A binder for this site on the hydrogenase maturation factor HypA, from an unclassified Elusimicrobiota organism, faced mixed chemistry. Aromatic and aliphatic side chains lay beside acidic ones, and covering the former risked stripping water from the latter. Nearby, a strand offered backbone groups for hydrogen bonding. All structures and binding outcomes here were computed predictions, not measurements.

Target sequence: MHEWALAQSVIKTAVEHAAAGRLKKLKETGVAFGELQGIDKEIFVFALEELRKQFPAAAACRFRISKEPAAFLCKVCAHKFSLKALRKTADEAEFIHFIPEMAHTFLKCPACESPDFEITAGRGVHITHIKGDR

Starting minibinder, 81 residues: GEQNPPLLEDESEYRLRKLVEEGNYEKFRENFERMYKKLVKILKKKGKSEEEIKEAVEEFKELFLQFNKNAELLDEVIKNN

Structure prediction before any mutation:
Amino acid sequence: MHEWALAQSVIKTAVEHAAAGRLKKLKETGVAFGELQGIDKEIFVFALEELRKQFPAAAACRFRISKEPAAFLCKVCAHKFSLKALRKTADEAEFIHFIPEMAHTFLKCPACESPDFEITAGRGVHITHIKGDR
Amino acid sequence: GEQNPPLLEDESEYRLRKLVEEGNYEKFRENFERMYKKLVKILKKKGKSEEEIKEAVEEFKELFLQFNKNAELLDEVIKNN
Repeated sequence: MHEWALAQSVIKTAVEHAAAGRLKKLKETGVAFGELQGIDKEIFVFALEELRKQFPAAAACRFRISKEPAAFLCKVCAHKFSLKALRKTADEAEFIHFIPEMAHTFLKCPACESPDFEITAGRGVHITHIKGDR
Repeated sequence: GEQNPPLLEDESEYRLRKLVEEGNYEKFRENFERMYKKLVKILKKKGKSEEEIKEAVEEFKELFLQFNKNAELLDEVIKNN
């Protein structure tokens, strides 16, 4: 499942960064979930908790999960806006989670009404911080 | 320094790629059909013209073709809906 592959990637990356920073053991890893990411958070967290047992450097690591809001930039007027700033139906919201690149076909910049905007944050999953012992 | 890149692409792109890699064209077709119908419904409710809907559908199709170059499969779904 994608949640398990992603959880493994997070742990592997955290261990690699810890080694590069000369940390012997991870105590905490922060993980930001993009607002546009469609993975099941409960499955992902379960996978993290199971998979960390297989990595000695991460065996006692605590995961801190946070949400990264979606952010957009209008290419015409340079207005920066959130997903919440857009009026949208339930179908539109679901479609954006499936293919956010098509949002321009039914949504507009709230300042200038241009459909020419891009996603600048809130996709995927990434590590926000690593803490550990030297 | 700069922004942290995502570890993985979003769920939809990953799943579509995996369906093609596993040869599961039936599930790939079902995903395309479900979202195609949703796109058309959204655009009609927004009052888009038939030409505007056709342009959006072509863009939507092109996004799926990056995962599976079987245009005949996608064209059949569009034609039958």

In the starting model, the binder's three helices gathered around target F95, F98, I99, M102 and F106, a hydrophobic patch bordered by D91, E92 and E94. The binder's N-terminal loop reached the target strand at V125. Each mutant was made from the best design so far.

## Mutant 1: K38R+E59M

The predicted effect of K38R+E59M was a large decrease in binding. Binder K38, in helix 2, had formed salt bridges with target D91 and E94, while binder E59, in helix 3, had touched target M102 and hydrogen-bonded to H104. Methionine cannot match glutamate's hydrogen bonding, but the mutant could not be placed reliably, so the cause remained open. Neither change was kept.

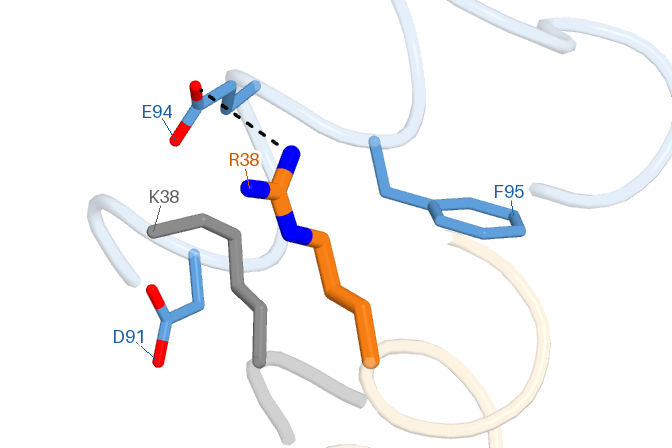
K38R beside target D91, E94 and F95, with the old side chain gray, the new one orange and target residues blue. These views use one predicted model apiece and draw its polar contacts as dashes; a bond that most other predictions lack is treated as absent in the text.

## Mutant 2: I42L+F60R

Relative to the starting design, I42L+F60R made a far poorer predicted binder and was dropped. Binder I42, in helix 2, had rested against target D91, E92, F95 and F106, and binder F60, in helix 3, against target F95 and I99. No trustworthy arrangement emerged for the mutant. Putting a charge into the hydrophobic patch was plausibly costly, although I42L may also have contributed.

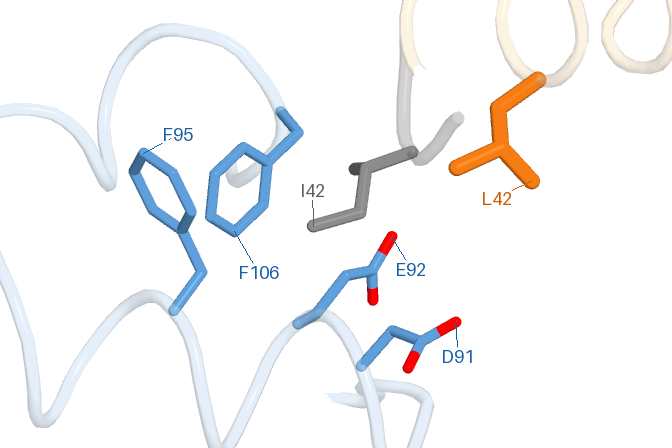
I42L, laid onto the earlier design's pose, with target D91, E92, F95 and F106.

## Mutant 3: N31V+K38L

Placed in the starting design, N31V+K38L shifted predicted binding strongly for the better, and both helix 2 changes were carried forward. Binder N31 had only grazed target F98, whereas valine packed against it. Binder L38 gave up lysine's salt bridges but still lay against target D91, E94 and F95. Nonpolar cover around the aromatic rings was apparently worth more than those ion pairs, though neither change could be credited alone.

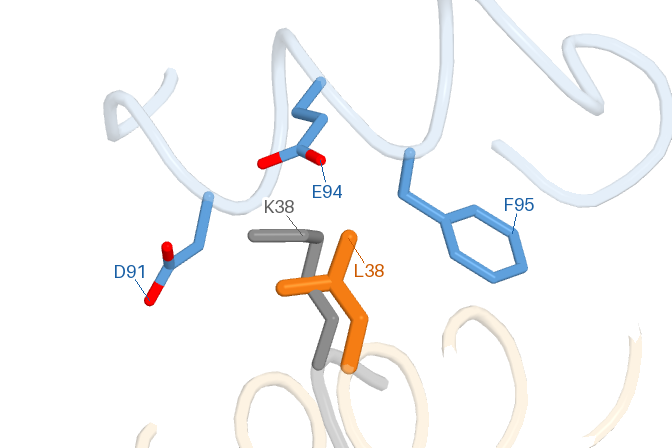
K38L with target D91, E94 and F95.

## Mutant 4: K46R+L63Y

Once K46R+L63Y was introduced, the binder was predicted to bind more tightly and became the best design so far. In helix 2, binder R46 preserved the salt bridge to target E92 and added hydrogen bonds to the backbone of target R87 and F106, as arginine's broad guanidinium group allows. In helix 3, binder L63 had touched target M102; tyrosine instead met target I99 and hydrogen-bonded to R123. Either change could have supplied the gain.

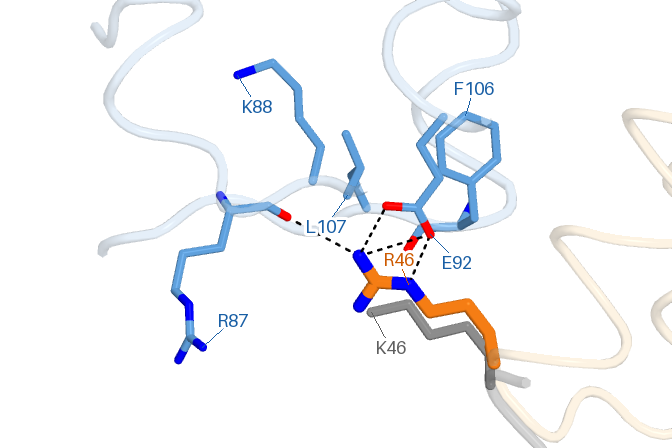
K46R with target R87, K88, E92, F106 and L107.

## Mutant 5: E13D

For E13D, computed binding was essentially unchanged, and the change was not kept. Binder E13, in helix 1, had paired with target R123 while sitting near the like charge of target E101. The shorter aspartate made no lasting contact, so the loss of an attraction and a repulsion may have cancelled out.

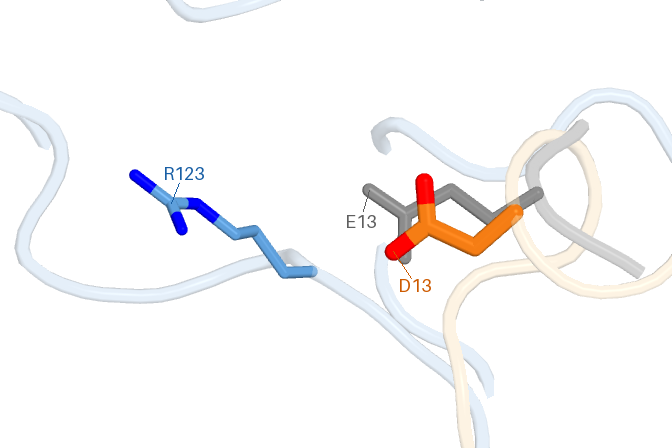
E13D with target R123.

## Mutant 6: D10S+K54E

The predicted effect of D10S+K54E was negligible, and the pair was set aside. Binder D10, in the loop, had formed a salt bridge with target R123, whereas serine merely brushed target Q37, R123 and G124. Binder position 54, in helix 3, had no stable contact with either charge. The salt bridge seemed dispensable in this setting.

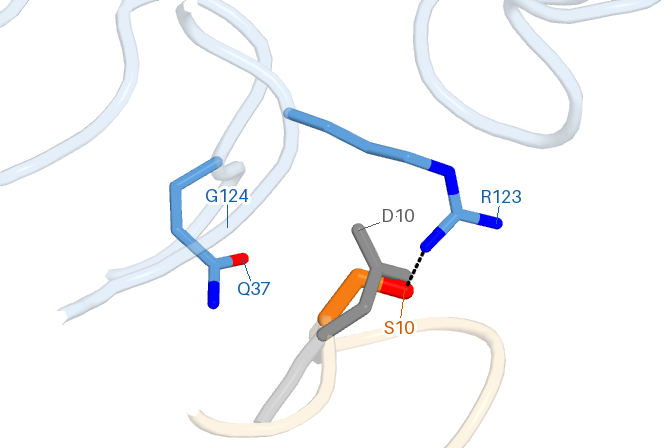
D10S with target Q37, R123 and G124.

## Mutant 7: F60W

Relative to the best design so far, F60W made a poorer predicted binder. Binder F60 had contacted target F95, I99 and M102, but tryptophan retained only M102. The larger ring probably could not settle into the same space, so hydrophobicity alone did not seem sufficient. Phenylalanine stayed.

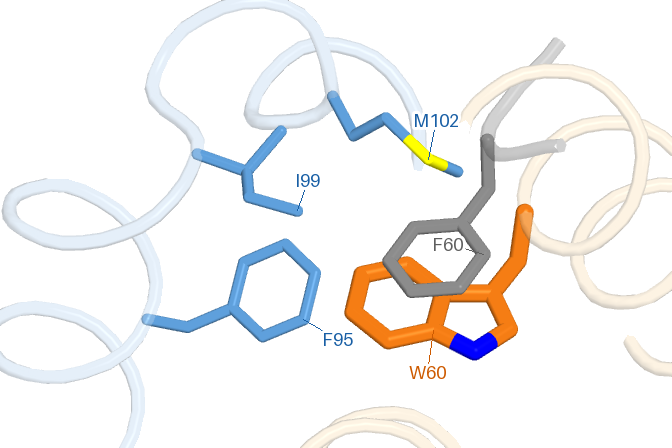
F60W with target F95, I99 and M102.

## Mutant 8: L8M+F60Y

Placed in the best design so far, L8M+F60Y left modelled binding about where it was and was not adopted. Binder Y60 maintained contact with target F95, I99 and M102, consistent with a space suited to a six-membered ring. In the loop, binder L8 had touched target V10 and T13 and made a backbone hydrogen bond with V125; methionine lay against target L6 and V125 instead.

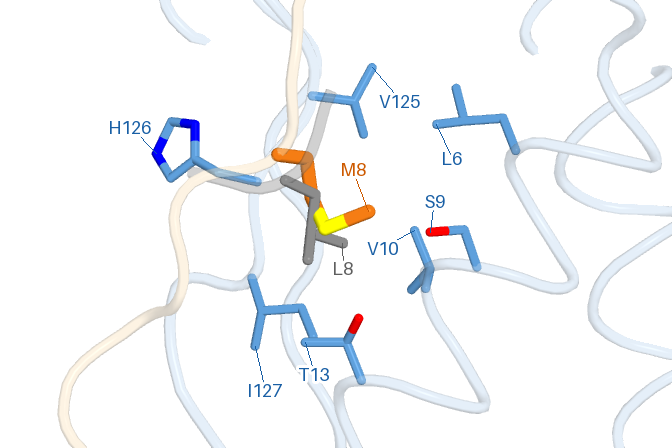
L8M with target L6, S9, V10, T13, V125, H126 and I127.

## Mutant 9: P6G+E11I

With P6G+E11I introduced, predicted binding became neither tighter nor weaker, and neither change was retained. Unlike proline, glycine has a backbone NH, and binder G6, in the loop, formed a backbone hydrogen bond with target I127. In helix 1, binder I11 still touched target H2 and I39 but lost glutamate's hydrogen bond to H2. These effects may have been small or offsetting.

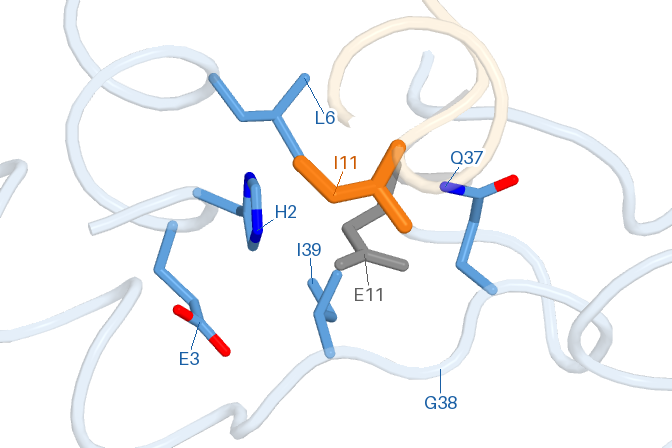
E11I with target H2, E3, L6, Q37, G38 and I39.

## Mutant 10: G1D+R46H

For G1D+R46H, the prediction was roughly unchanged binding, so the best design so far stood. The binder's first residue only skimmed the target in either form. Binder H46 lost the bond to target R87 and replaced the salt bridge to target E92 with a hydrogen bond. It still bonded to the backbone of target F106 and also packed against that residue, which may have been enough.

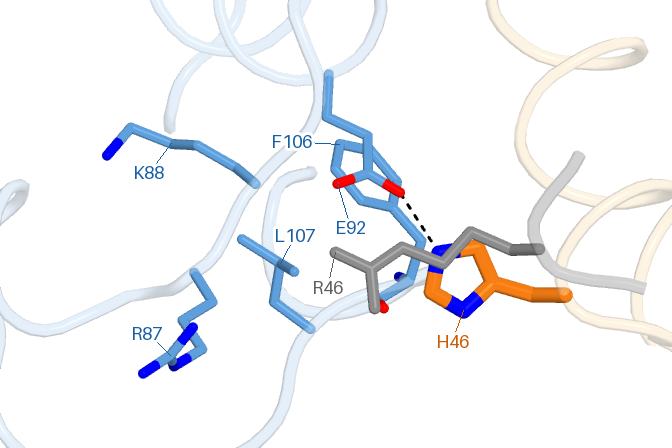
R46H with target R87, K88, E92, F106 and L107.

## Mutant 11: Q3F+R46W

The computed effect of Q3F+R46W was a decrease in binding, and the pair was discarded. In the loop, binder F3 traded glutamine's backbone hydrogen bond with target I130 for packing against target H17, I127 and I130. Binder W46 hydrogen-bonded to target E92 and touched F106, but lacked the bond to the F106 backbone that arginine and histidine had shared. Either lost backbone interaction might have mattered.

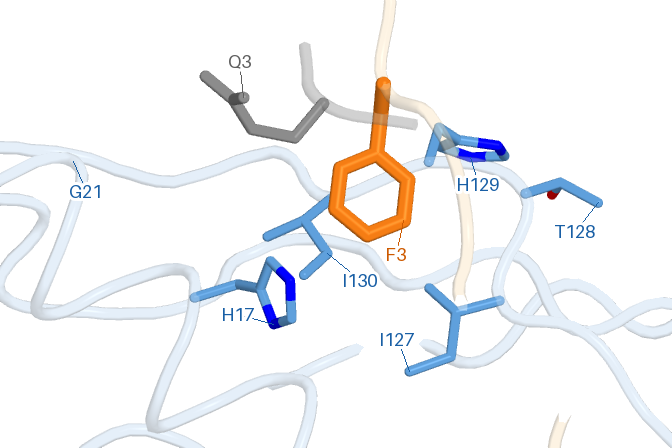
Q3F with target H17, G21, I127, T128, H129 and I130.

## Mutant 12: L8D

Relative to the best design so far, L8D made a far better predicted binder and was carried forward. Aspartate itself hardly contacted the target, giving up leucine's packing against target V10 and T13 and its backbone bond with V125. The loop around it, however, rearranged. Binder P5 moved from target H17 and I127 to target H2, A5 and L6. Binder L7 left target H126 and now lay among target S9, V10, T13, V125 and I127, with a backbone bond to V125.

One interpretation is that neighbouring leucines had competed for the same hydrophobic site. Aspartate, which prefers water, could have settled that competition in a way that methionine had not.

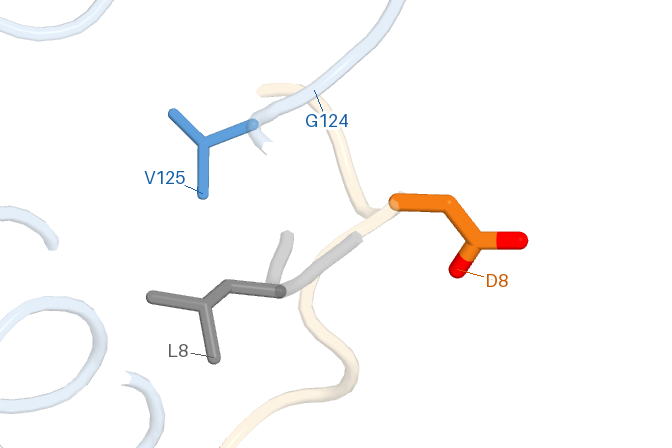
L8D, with the old binder laid onto the new pose, beside target G124 and V125.

## Mutant 13: M35I

Placed in the new best design so far, M35I left predicted binding about level and was not kept. At this helix 2 position, both methionine and isoleucine rested against target F95 and F98, suggesting that the rings accepted either a flexible or a branched nonpolar partner.

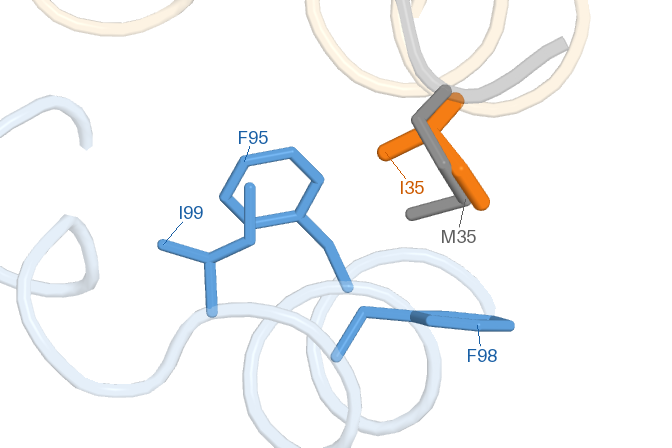
M35I with target F95, F98 and I99.

## Mutant 14: L7G+D8F

Once L7G+D8F was introduced, the binder was predicted to bind more weakly, and the pair was dropped. Binder G7 had little contact, while binder F8 took over leucine's site against target S9, V10, T13, V125 and I127, including the backbone bond to V125. Binder P5 lost its hold on target H2, A5 and L6. Filling the site from position 8 thus seemed to pull the loop out of its favored alignment, though the two changes were not tested separately.

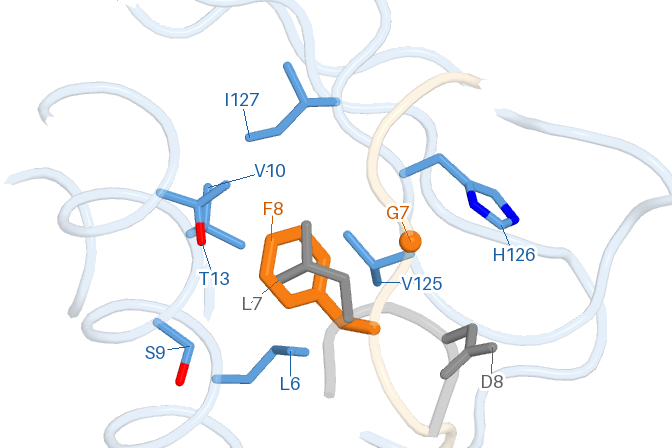
L7G+D8F with target L6, S9, V10, T13, V125, H126 and I127.

## Mutant 15: R34K+L43I

For R34K+L43I, modelled binding was about the same, and neither helix 2 change was adopted. Binder K34 lost arginine's salt bridge with target E94. Binder L43 had packed against target T105 and F106, whereas isoleucine scarcely reached T105. The contacts did not clearly explain why these losses cost so little.

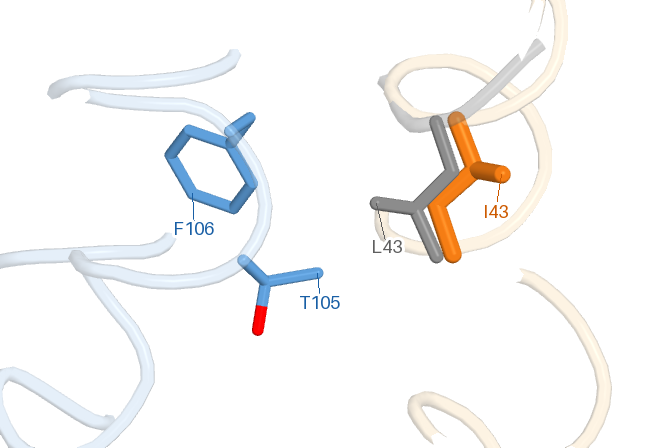
L43I with target T105 and F106.

## Mutant 16: Y63R

The predicted effect of Y63R was weaker binding, so tyrosine stayed. By this stage binder Y63 lay against target I99 without its earlier hydrogen bond to R123. Arginine touched both target I99 and M102, but brought a charge to a nonpolar surface, probably at a cost in desolvation. Binder P5 and L7 also lost contact with target H2 and I127, respectively.

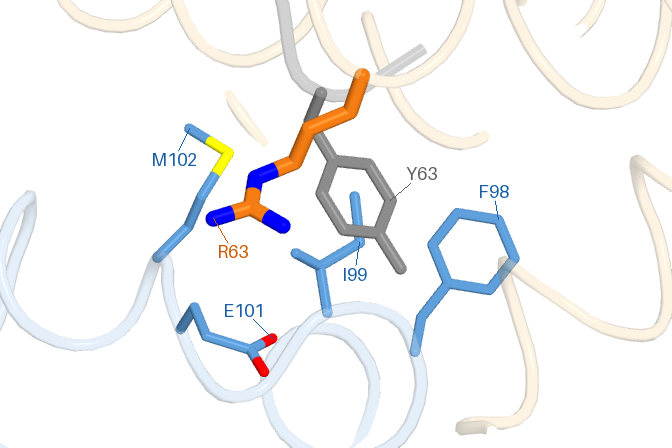
Y63R with target F98, I99, E101 and M102.

## The resulting design

The best design overall was mutant 12, which carried L8D+N31V+K38L+K46R+L63Y. It was predicted to bind far better than the start, with a confidently modelled interface.

Final sequence: GEQNPPLDEDESEYRLRKLVEEGNYEKFREVFERMYKLLVKILKKRGKSEEEIKEAVEEFKEYFLQFNKNAELLDEVIKNN

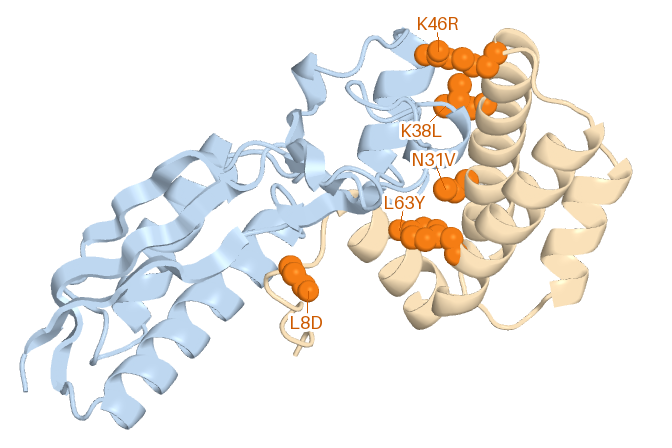
The whole final complex, with the target pale blue, the binder pale orange and side chains that differ from the start as orange spheres.

## What the predictions favored

The predictions favored nonpolar cover over target F95, F98, I99, M102 and F106, supplied by binder V31, M35, L38, L39 and I42 and by the rings of F60, Y63 and F64. Binder position 35 also accepted isoleucine, and position 60 tyrosine. At the rim, binder position 46 suited arginine or histidine, which bonded to both target E92 and nearby backbone. Salt bridges from binder positions 10, 13, 34 and 38 each appeared expendable.

In the binder's loop, the favored arrangement put P5 against the target's N-terminal helix and L7 in the site by target V10 and V125, with aspartate at binder position 8 staying largely clear of the target. The predictions argued against tryptophan at binder position 60 and arginine at 63. Less certainly, because the changes came in pairs, they also argued against arginine at 60, tryptophan at 46, arginine at 38 together with methionine at 59, and moving the loop's hydrophobic anchor from position 7 to 8.